# Mutating a minibinder against a Helicobacter type II restriction endonuclease

Our target was this sequence from a Helicobacter type II restriction endonuclease: MQGINYMIDSTNKALSDEIISLVEQILDSKAKDPTTDTKELESKIDSLVYKLYHLTDDEIKIIEKNKRNIISN

We began with a 74-residue minibinder: MVRELIRRLKELPPDEEVFLREGAEVAKEFRKEYGDISPTALAGAFAAIFFLNRGEEPDKELFLKLLKIIEEEE

This is the structural model for those sequences.
């Protein structure tokens, strides 16, 4: 059996699948109700993205600054 | 339908330039239609689709390139 796609690491595949699924979920929810509050889901996705791509704290800080949204604490 | 836009990304050729261009367009359509959606979330998901389609480990360079494009398209 040759010519099969290389499998990425199972952890990275799981993170990727979850990120994609959550984005689809946000978009489906907004299609049904544009006023849906998706901020918590967006924050969860961002955290997963940071993990998937192994962003450093400095890179995360830059990305968060560029969003013009200040993360609520 | 949301899955149609994601399908467009999954059907792209494995070409980085094509992916960046089409990914930015899909993100623009999503934000125009559905409003304020995190650029980080869109870029992260779209780049992840690209790497899954290629069977490659995720690389932050492509994610960061797409993120920059989406942020500049505001």

The site was mostly helical, with a hydrophobic surface formed by target I20, V23, L27, V49, Y53 and I63. Binder helix 3 lay along it, while the flanking loops reached target D46 at one end and D9 and N12 at the other.

All structures and outcomes came from comparing computed predictions, not from measurements. Each mutant was built on the best design so far, the working design, and replaced it only by ranking higher.

## E57→L

Predicted affinity decreased with E57→L. This binder loop glutamate had hydrogen-bonded to target N12 and the backbone of D9. Leucine, whose side chain cannot make such bonds, lay against target L52 and Y53 instead, apparently a poor exchange.

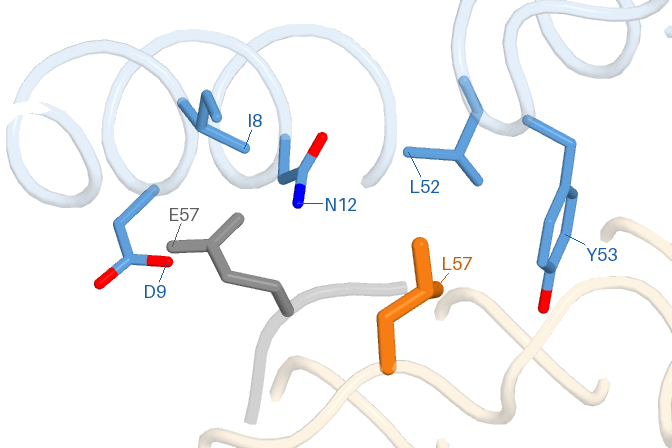
E57→L near target D9, N12, L52 and Y53, with the old side chain gray, the new one orange and target residues blue. Throughout, dashed lines are the polar contacts of just the one model drawn; only those that persist from model to model count as bonds in the text.

## L52→Q

L52→Q, in binder helix 3, left the ranking about the same. Leucine had touched target I8, K13 and S16; glutamine kept S16 and hydrogen-bonded to D17. The polar bond may have offset the lost packing, and leucine stayed.

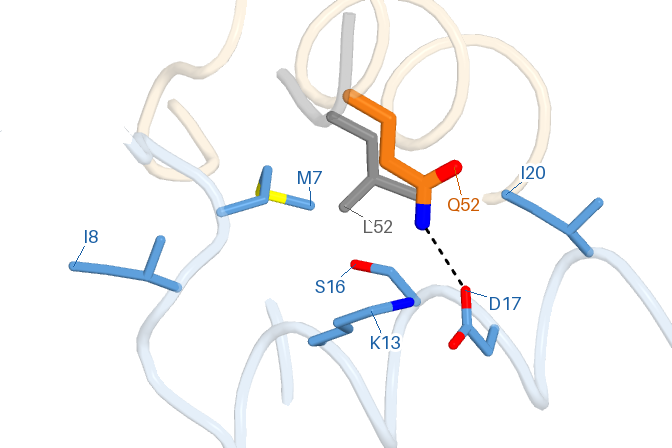
Binder L52→Q with target I8, K13, S16 and D17.

## G44→F and E71→H

Together, G44→F and E71→H caused a large predicted loss, and the complex could not be modelled reliably. Binder G44, in helix 3, had made a backbone hydrogen bond to target Y53, whereas binder E71, in helix 4, only grazed target N66. Crowding by the phenyl ring seemed plausible, but neither mutation was tested alone.

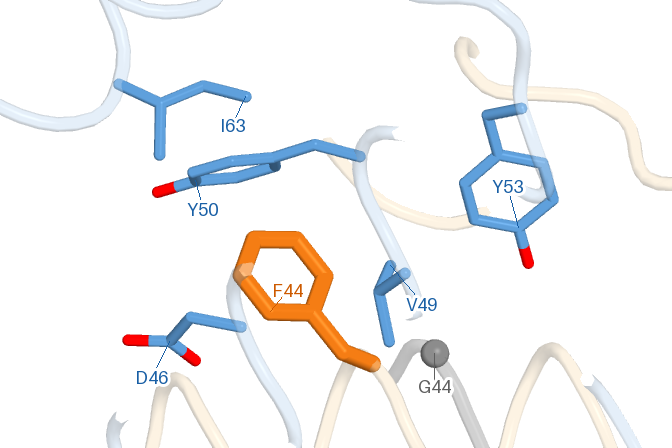
G44→F among target D46, V49, Y50, Y53 and I63.

## F30→I

The F30→I mutant ranked higher and became the working design. Both side chains reached from binder helix 2 to target L27, and elsewhere binder F63 lost touch with target I63. The smaller, branched residue may have fitted better, though the contacts did not explain the gain.

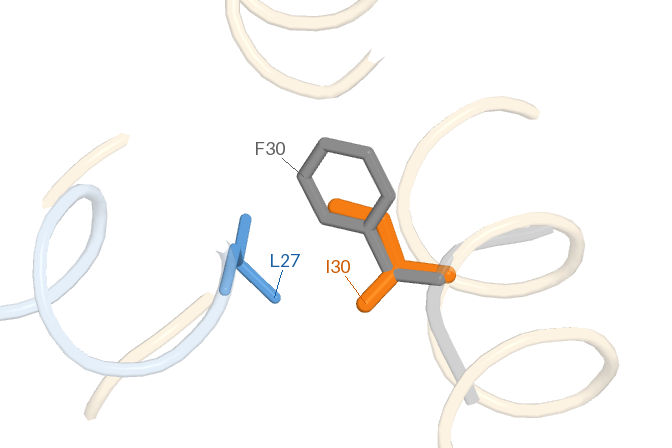
F30→I beside target L27.

## A45→Y and P58→G

Combining A45→Y with P58→G was computed to be unfavorable. In helix 3, tyrosine kept alanine's contacts with target I20 and V23 and added a hydrogen bond to E24. In the loop, proline had rested on target N12, L52 and Y53, but glycine scarcely reached Y53. Binder S38 and A41 also lost their hydrogen bonds to target D46. Either added bulk or a looser loop could have been responsible.

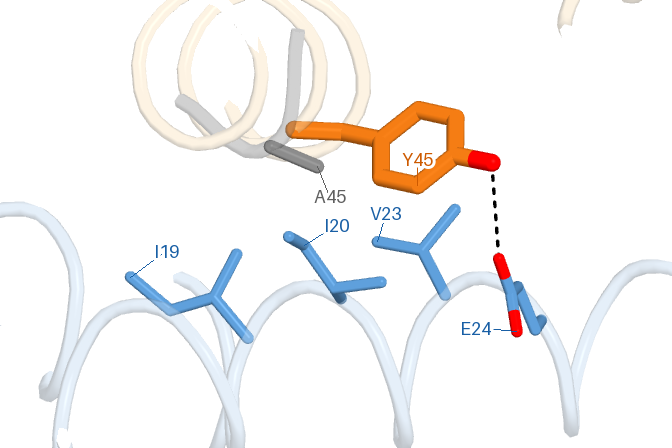
A45→Y with target I19, I20, V23 and E24.

## V2→M and I37→K

The mutant carrying V2→M and I37→K ranked lower. Methionine in helix 1 met target L27, as valine had. The loop lysine gained a salt bridge to target E42, but put a positive charge beside target K30, where isoleucine had simply packed. Repulsion was a possible cause, although methionine could not be excluded.

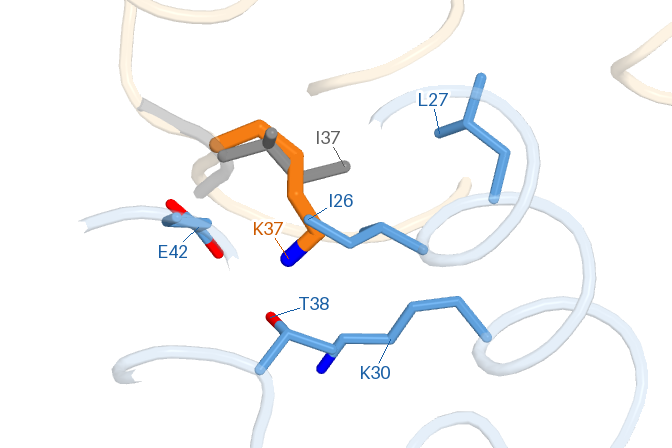
I37→K near target I26, K30 and E42.

## A48→Q

A48→Q was expected to give a weaker binder. This helix 3 alanine had sat against target S16 and I20, its backbone bonded to Y53. Glutamine hydrogen-bonded to target S16 and Y53 and packed more widely, but binder F51 lost its contact with Y53. The longer side chain probably disturbed an already snug fit.

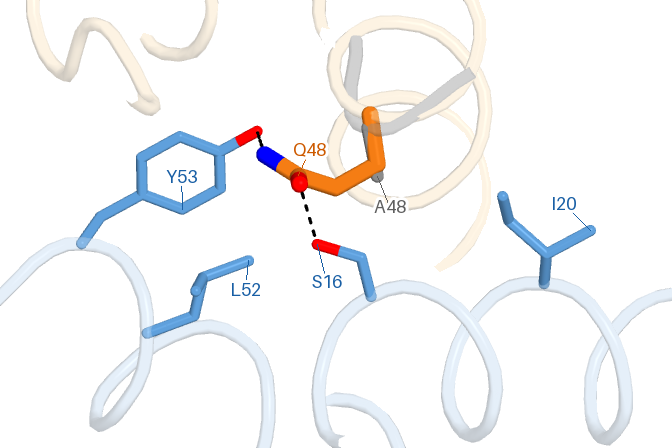
A48→Q among target S16, I20, L52 and Y53.

## E71→R

Predicted affinity hardly moved with E71→R, so it was not adopted. Where glutamate had brushed target N66, arginine lay against I63 and N66 and hydrogen-bonded to the I63 backbone. Such contacts at the rim, where water competes, may have been worth little.

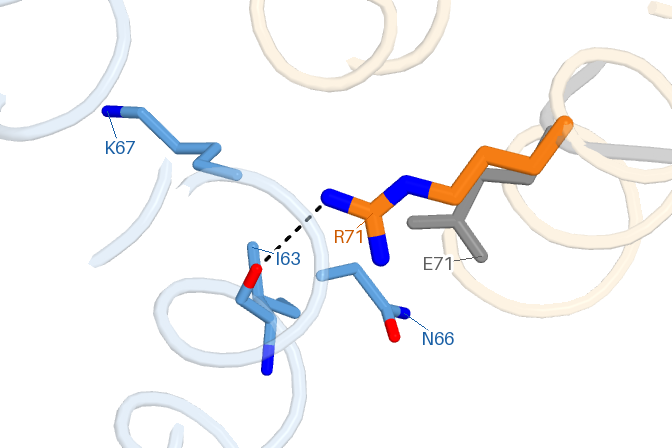
E71→R with target I63, N66 and K67.

## S38→Y and K60→N

A predicted loss followed S38→Y with K60→N. Tyrosine in the binder loop touched target K39, E42 and K67 but gave up serine's hydrogen bond to D46, although binder T40 formed one instead. In helix 4, asparagine reached target Y53, abandoning lysine's contact with L55 and salt bridge to E59. Either lost polar interaction might have mattered.

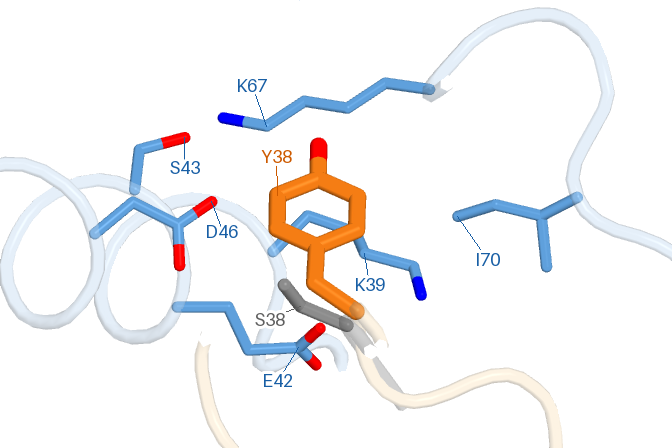
S38→Y near target K39, E42, D46 and K67.

## K32→R and E71→L

K32→R with E71→L was computed to be roughly neutral, and neither was kept. Binder position 32, in helix 2, had no lasting target contact either way. Leucine traded a glancing contact with target N66 for packing against K67, again suggesting a tolerant position.

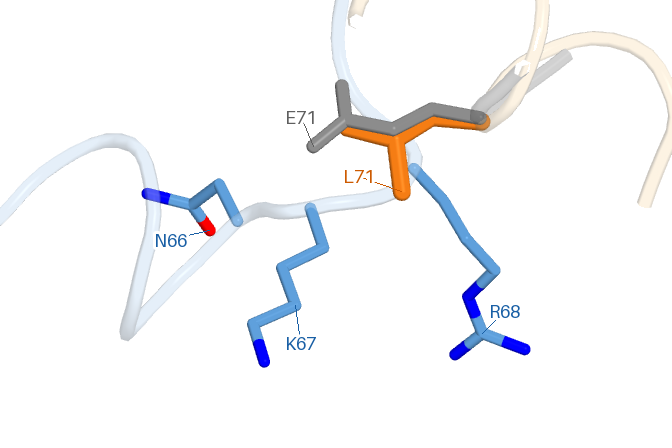
E71→L beside target N66, K67 and R68.

## A45→V

With A45→V, predicted affinity decreased sharply. Valine added target I19 to alanine's partners, I20 and V23. However, binder S38 and A41 lost their hydrogen bonds to target D46, and binder A48 left target I20. The same bonds had vanished in the mutant containing A45→Y, suggesting that extra bulk here pushed helix 3 out of place.

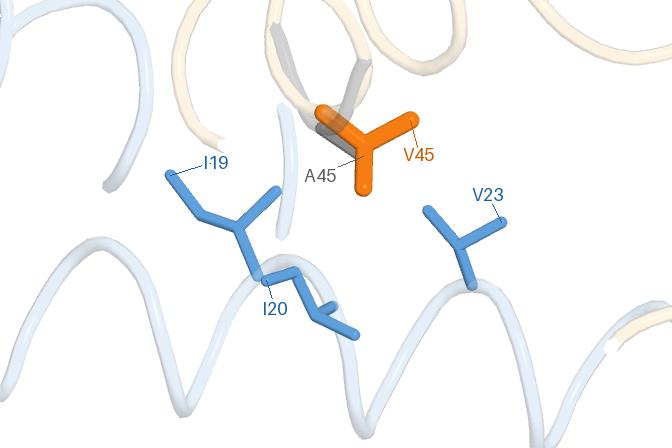
A45→V against target I19, I20 and V23.

## F51→P

F51→P ranked lower. Phenylalanine had leaned on target Y53, while proline made no consistent contact, and binder A45 and A48 both came away from target I20. Proline lacks the backbone NH that a helix uses, so it may also have distorted helix 3.

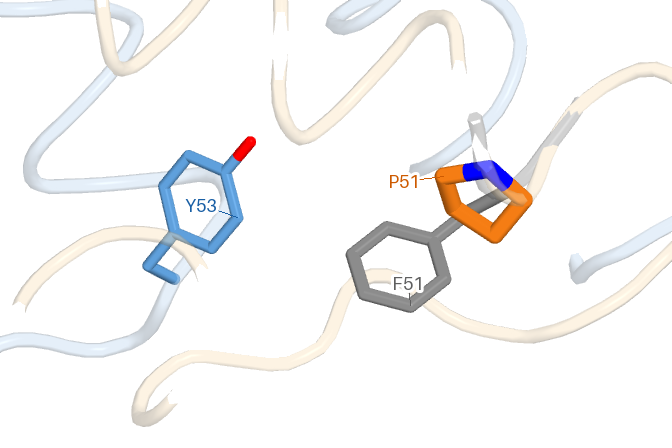
F51→P beside target Y53.

## V2→P and R54→A

Predicted affinity increased with V2→P and R54→A, and both entered the working design. Proline, generally well tolerated at the start of a helix, kept valine's contact with target L27 and added A31. Binder I6 now reached target E24 and L27, and binder I37 reached target I26. Binder position 54, in helix 3, had no stable target contact before or after. Closer seating of helix 1 was a plausible explanation, but the credit belonged to the pair.

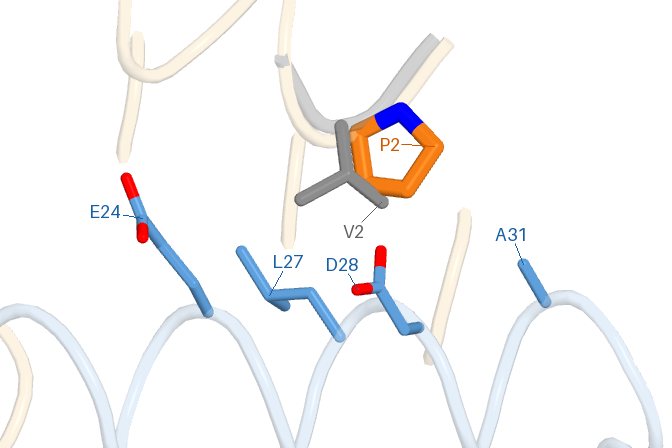
V2→P with target E24, L27, D28 and A31.

## T40→V and D59→S

T40→V with D59→S ranked about level with the working design and was set aside. In helix 3, valine met target D46, V49 and Y50, just as the similarly shaped threonine had. Binder loop position 59 only skimmed target Y53 with either residue.

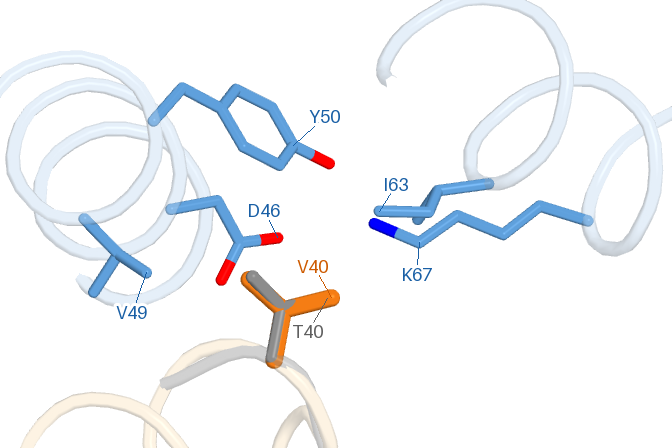
T40→V among target D46, V49 and Y50.

## T40→V

On its own, T40→V brought no clear predicted change, and threonine stayed. Valine retained target D46, V49 and Y50 and also touched K67. Shape therefore seemed to matter more here than the hydroxyl group.

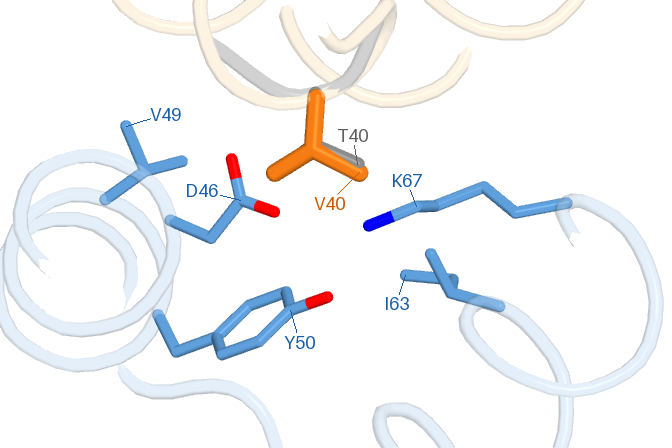
T40→V with target D46, V49, Y50 and K67.

## T40→Y and E57→H

Pairing T40→Y with E57→H was computed to be strongly unfavorable. Tyrosine left target D46, V49 and Y50 for I63 and K67, and binder S38 and A41 lost their bonds to target D46. Histidine made only a backbone bond to target M7, where glutamate had bonded to N12 and the I8 and D9 backbone. Polar anchors at both ends of helix 3 were thus disrupted, which may explain the size of the loss without apportioning it.

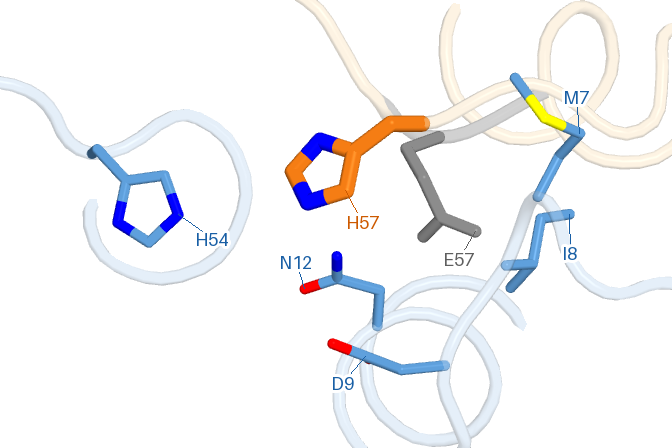
E57→H near target M7, I8, D9 and N12.

## E71→R and E74→Q

E71→R with E74→Q produced a predicted gain, and both were kept. Arginine settled against target N66, which glutamate had only grazed, while the binder's terminal residue 74 made no persistent contact in either form. Removing two negative charges may have suited the acidic stretch around target E59. E71→R alone had been neutral on an earlier working design, however, so neither mutation could claim the gain.

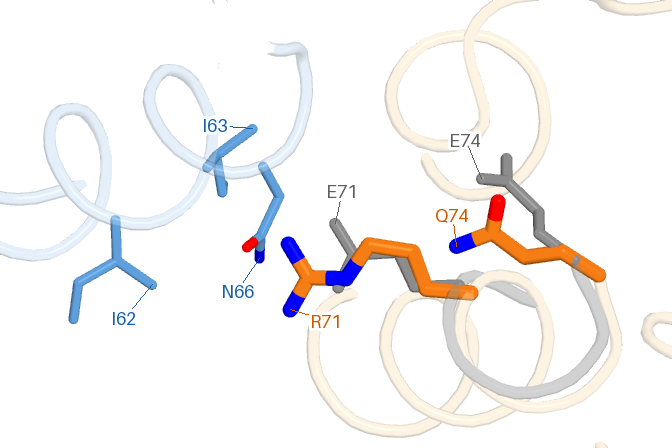
E71→R and E74→Q with target I62, I63 and N66.

## What the predictions favored

The best design carried V2→P, F30→I, R54→A, E71→R and E74→Q. It ranked far higher than the start, with a confidently predicted interface.

Its sequence was: MPRELIRRLKELPPDEEVFLREGAEVAKEIRKEYGDISPTALAGAFAAIFFLNAGEEPDKELFLKLLKIIREEQ

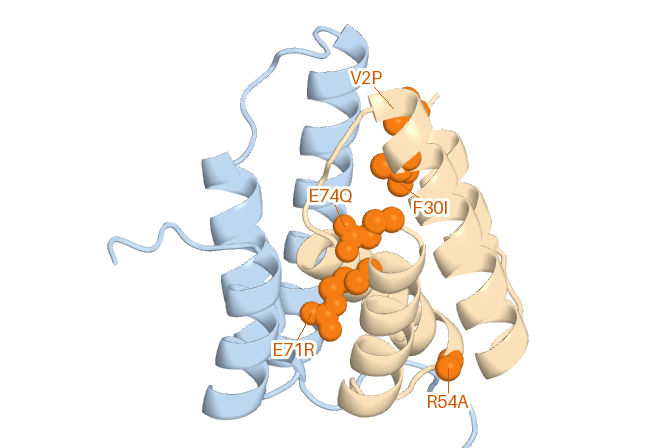
The whole final complex, with the target pale blue, the binder pale orange and side chains that differ from the start as orange spheres.

The predictions favored a close-fitting helix 3, with small residues at binder G44, A45 and A48 facing target I20, V23 and Y53, and threonine or valine at binder position 40. Hydrophobic binder F51, P58 and F63 surrounded target Y53. Polar anchors framed this core: binder S38 to target D46, binder E57 to target N12 and the nearby backbone, and binder K60 to target E59.

The predicted gains came at the edges, from isoleucine at binder position 30 against target L27, from P2 together with A54, and from a less acidic tail with R71 and Q74. Binder position 52 accepted leucine or glutamine.

The predictions disfavored enlarging binder A45 or A48, putting proline at position 51, and trading away the hydrogen bonds of E57. Paired mutations also cautioned, less directly, against aromatic rings at binder positions 38, 40 and 44 and a positive charge beside target K30. Extra contacts tended not to pay when they came at the expense of the fit of helix 3 or its polar anchors.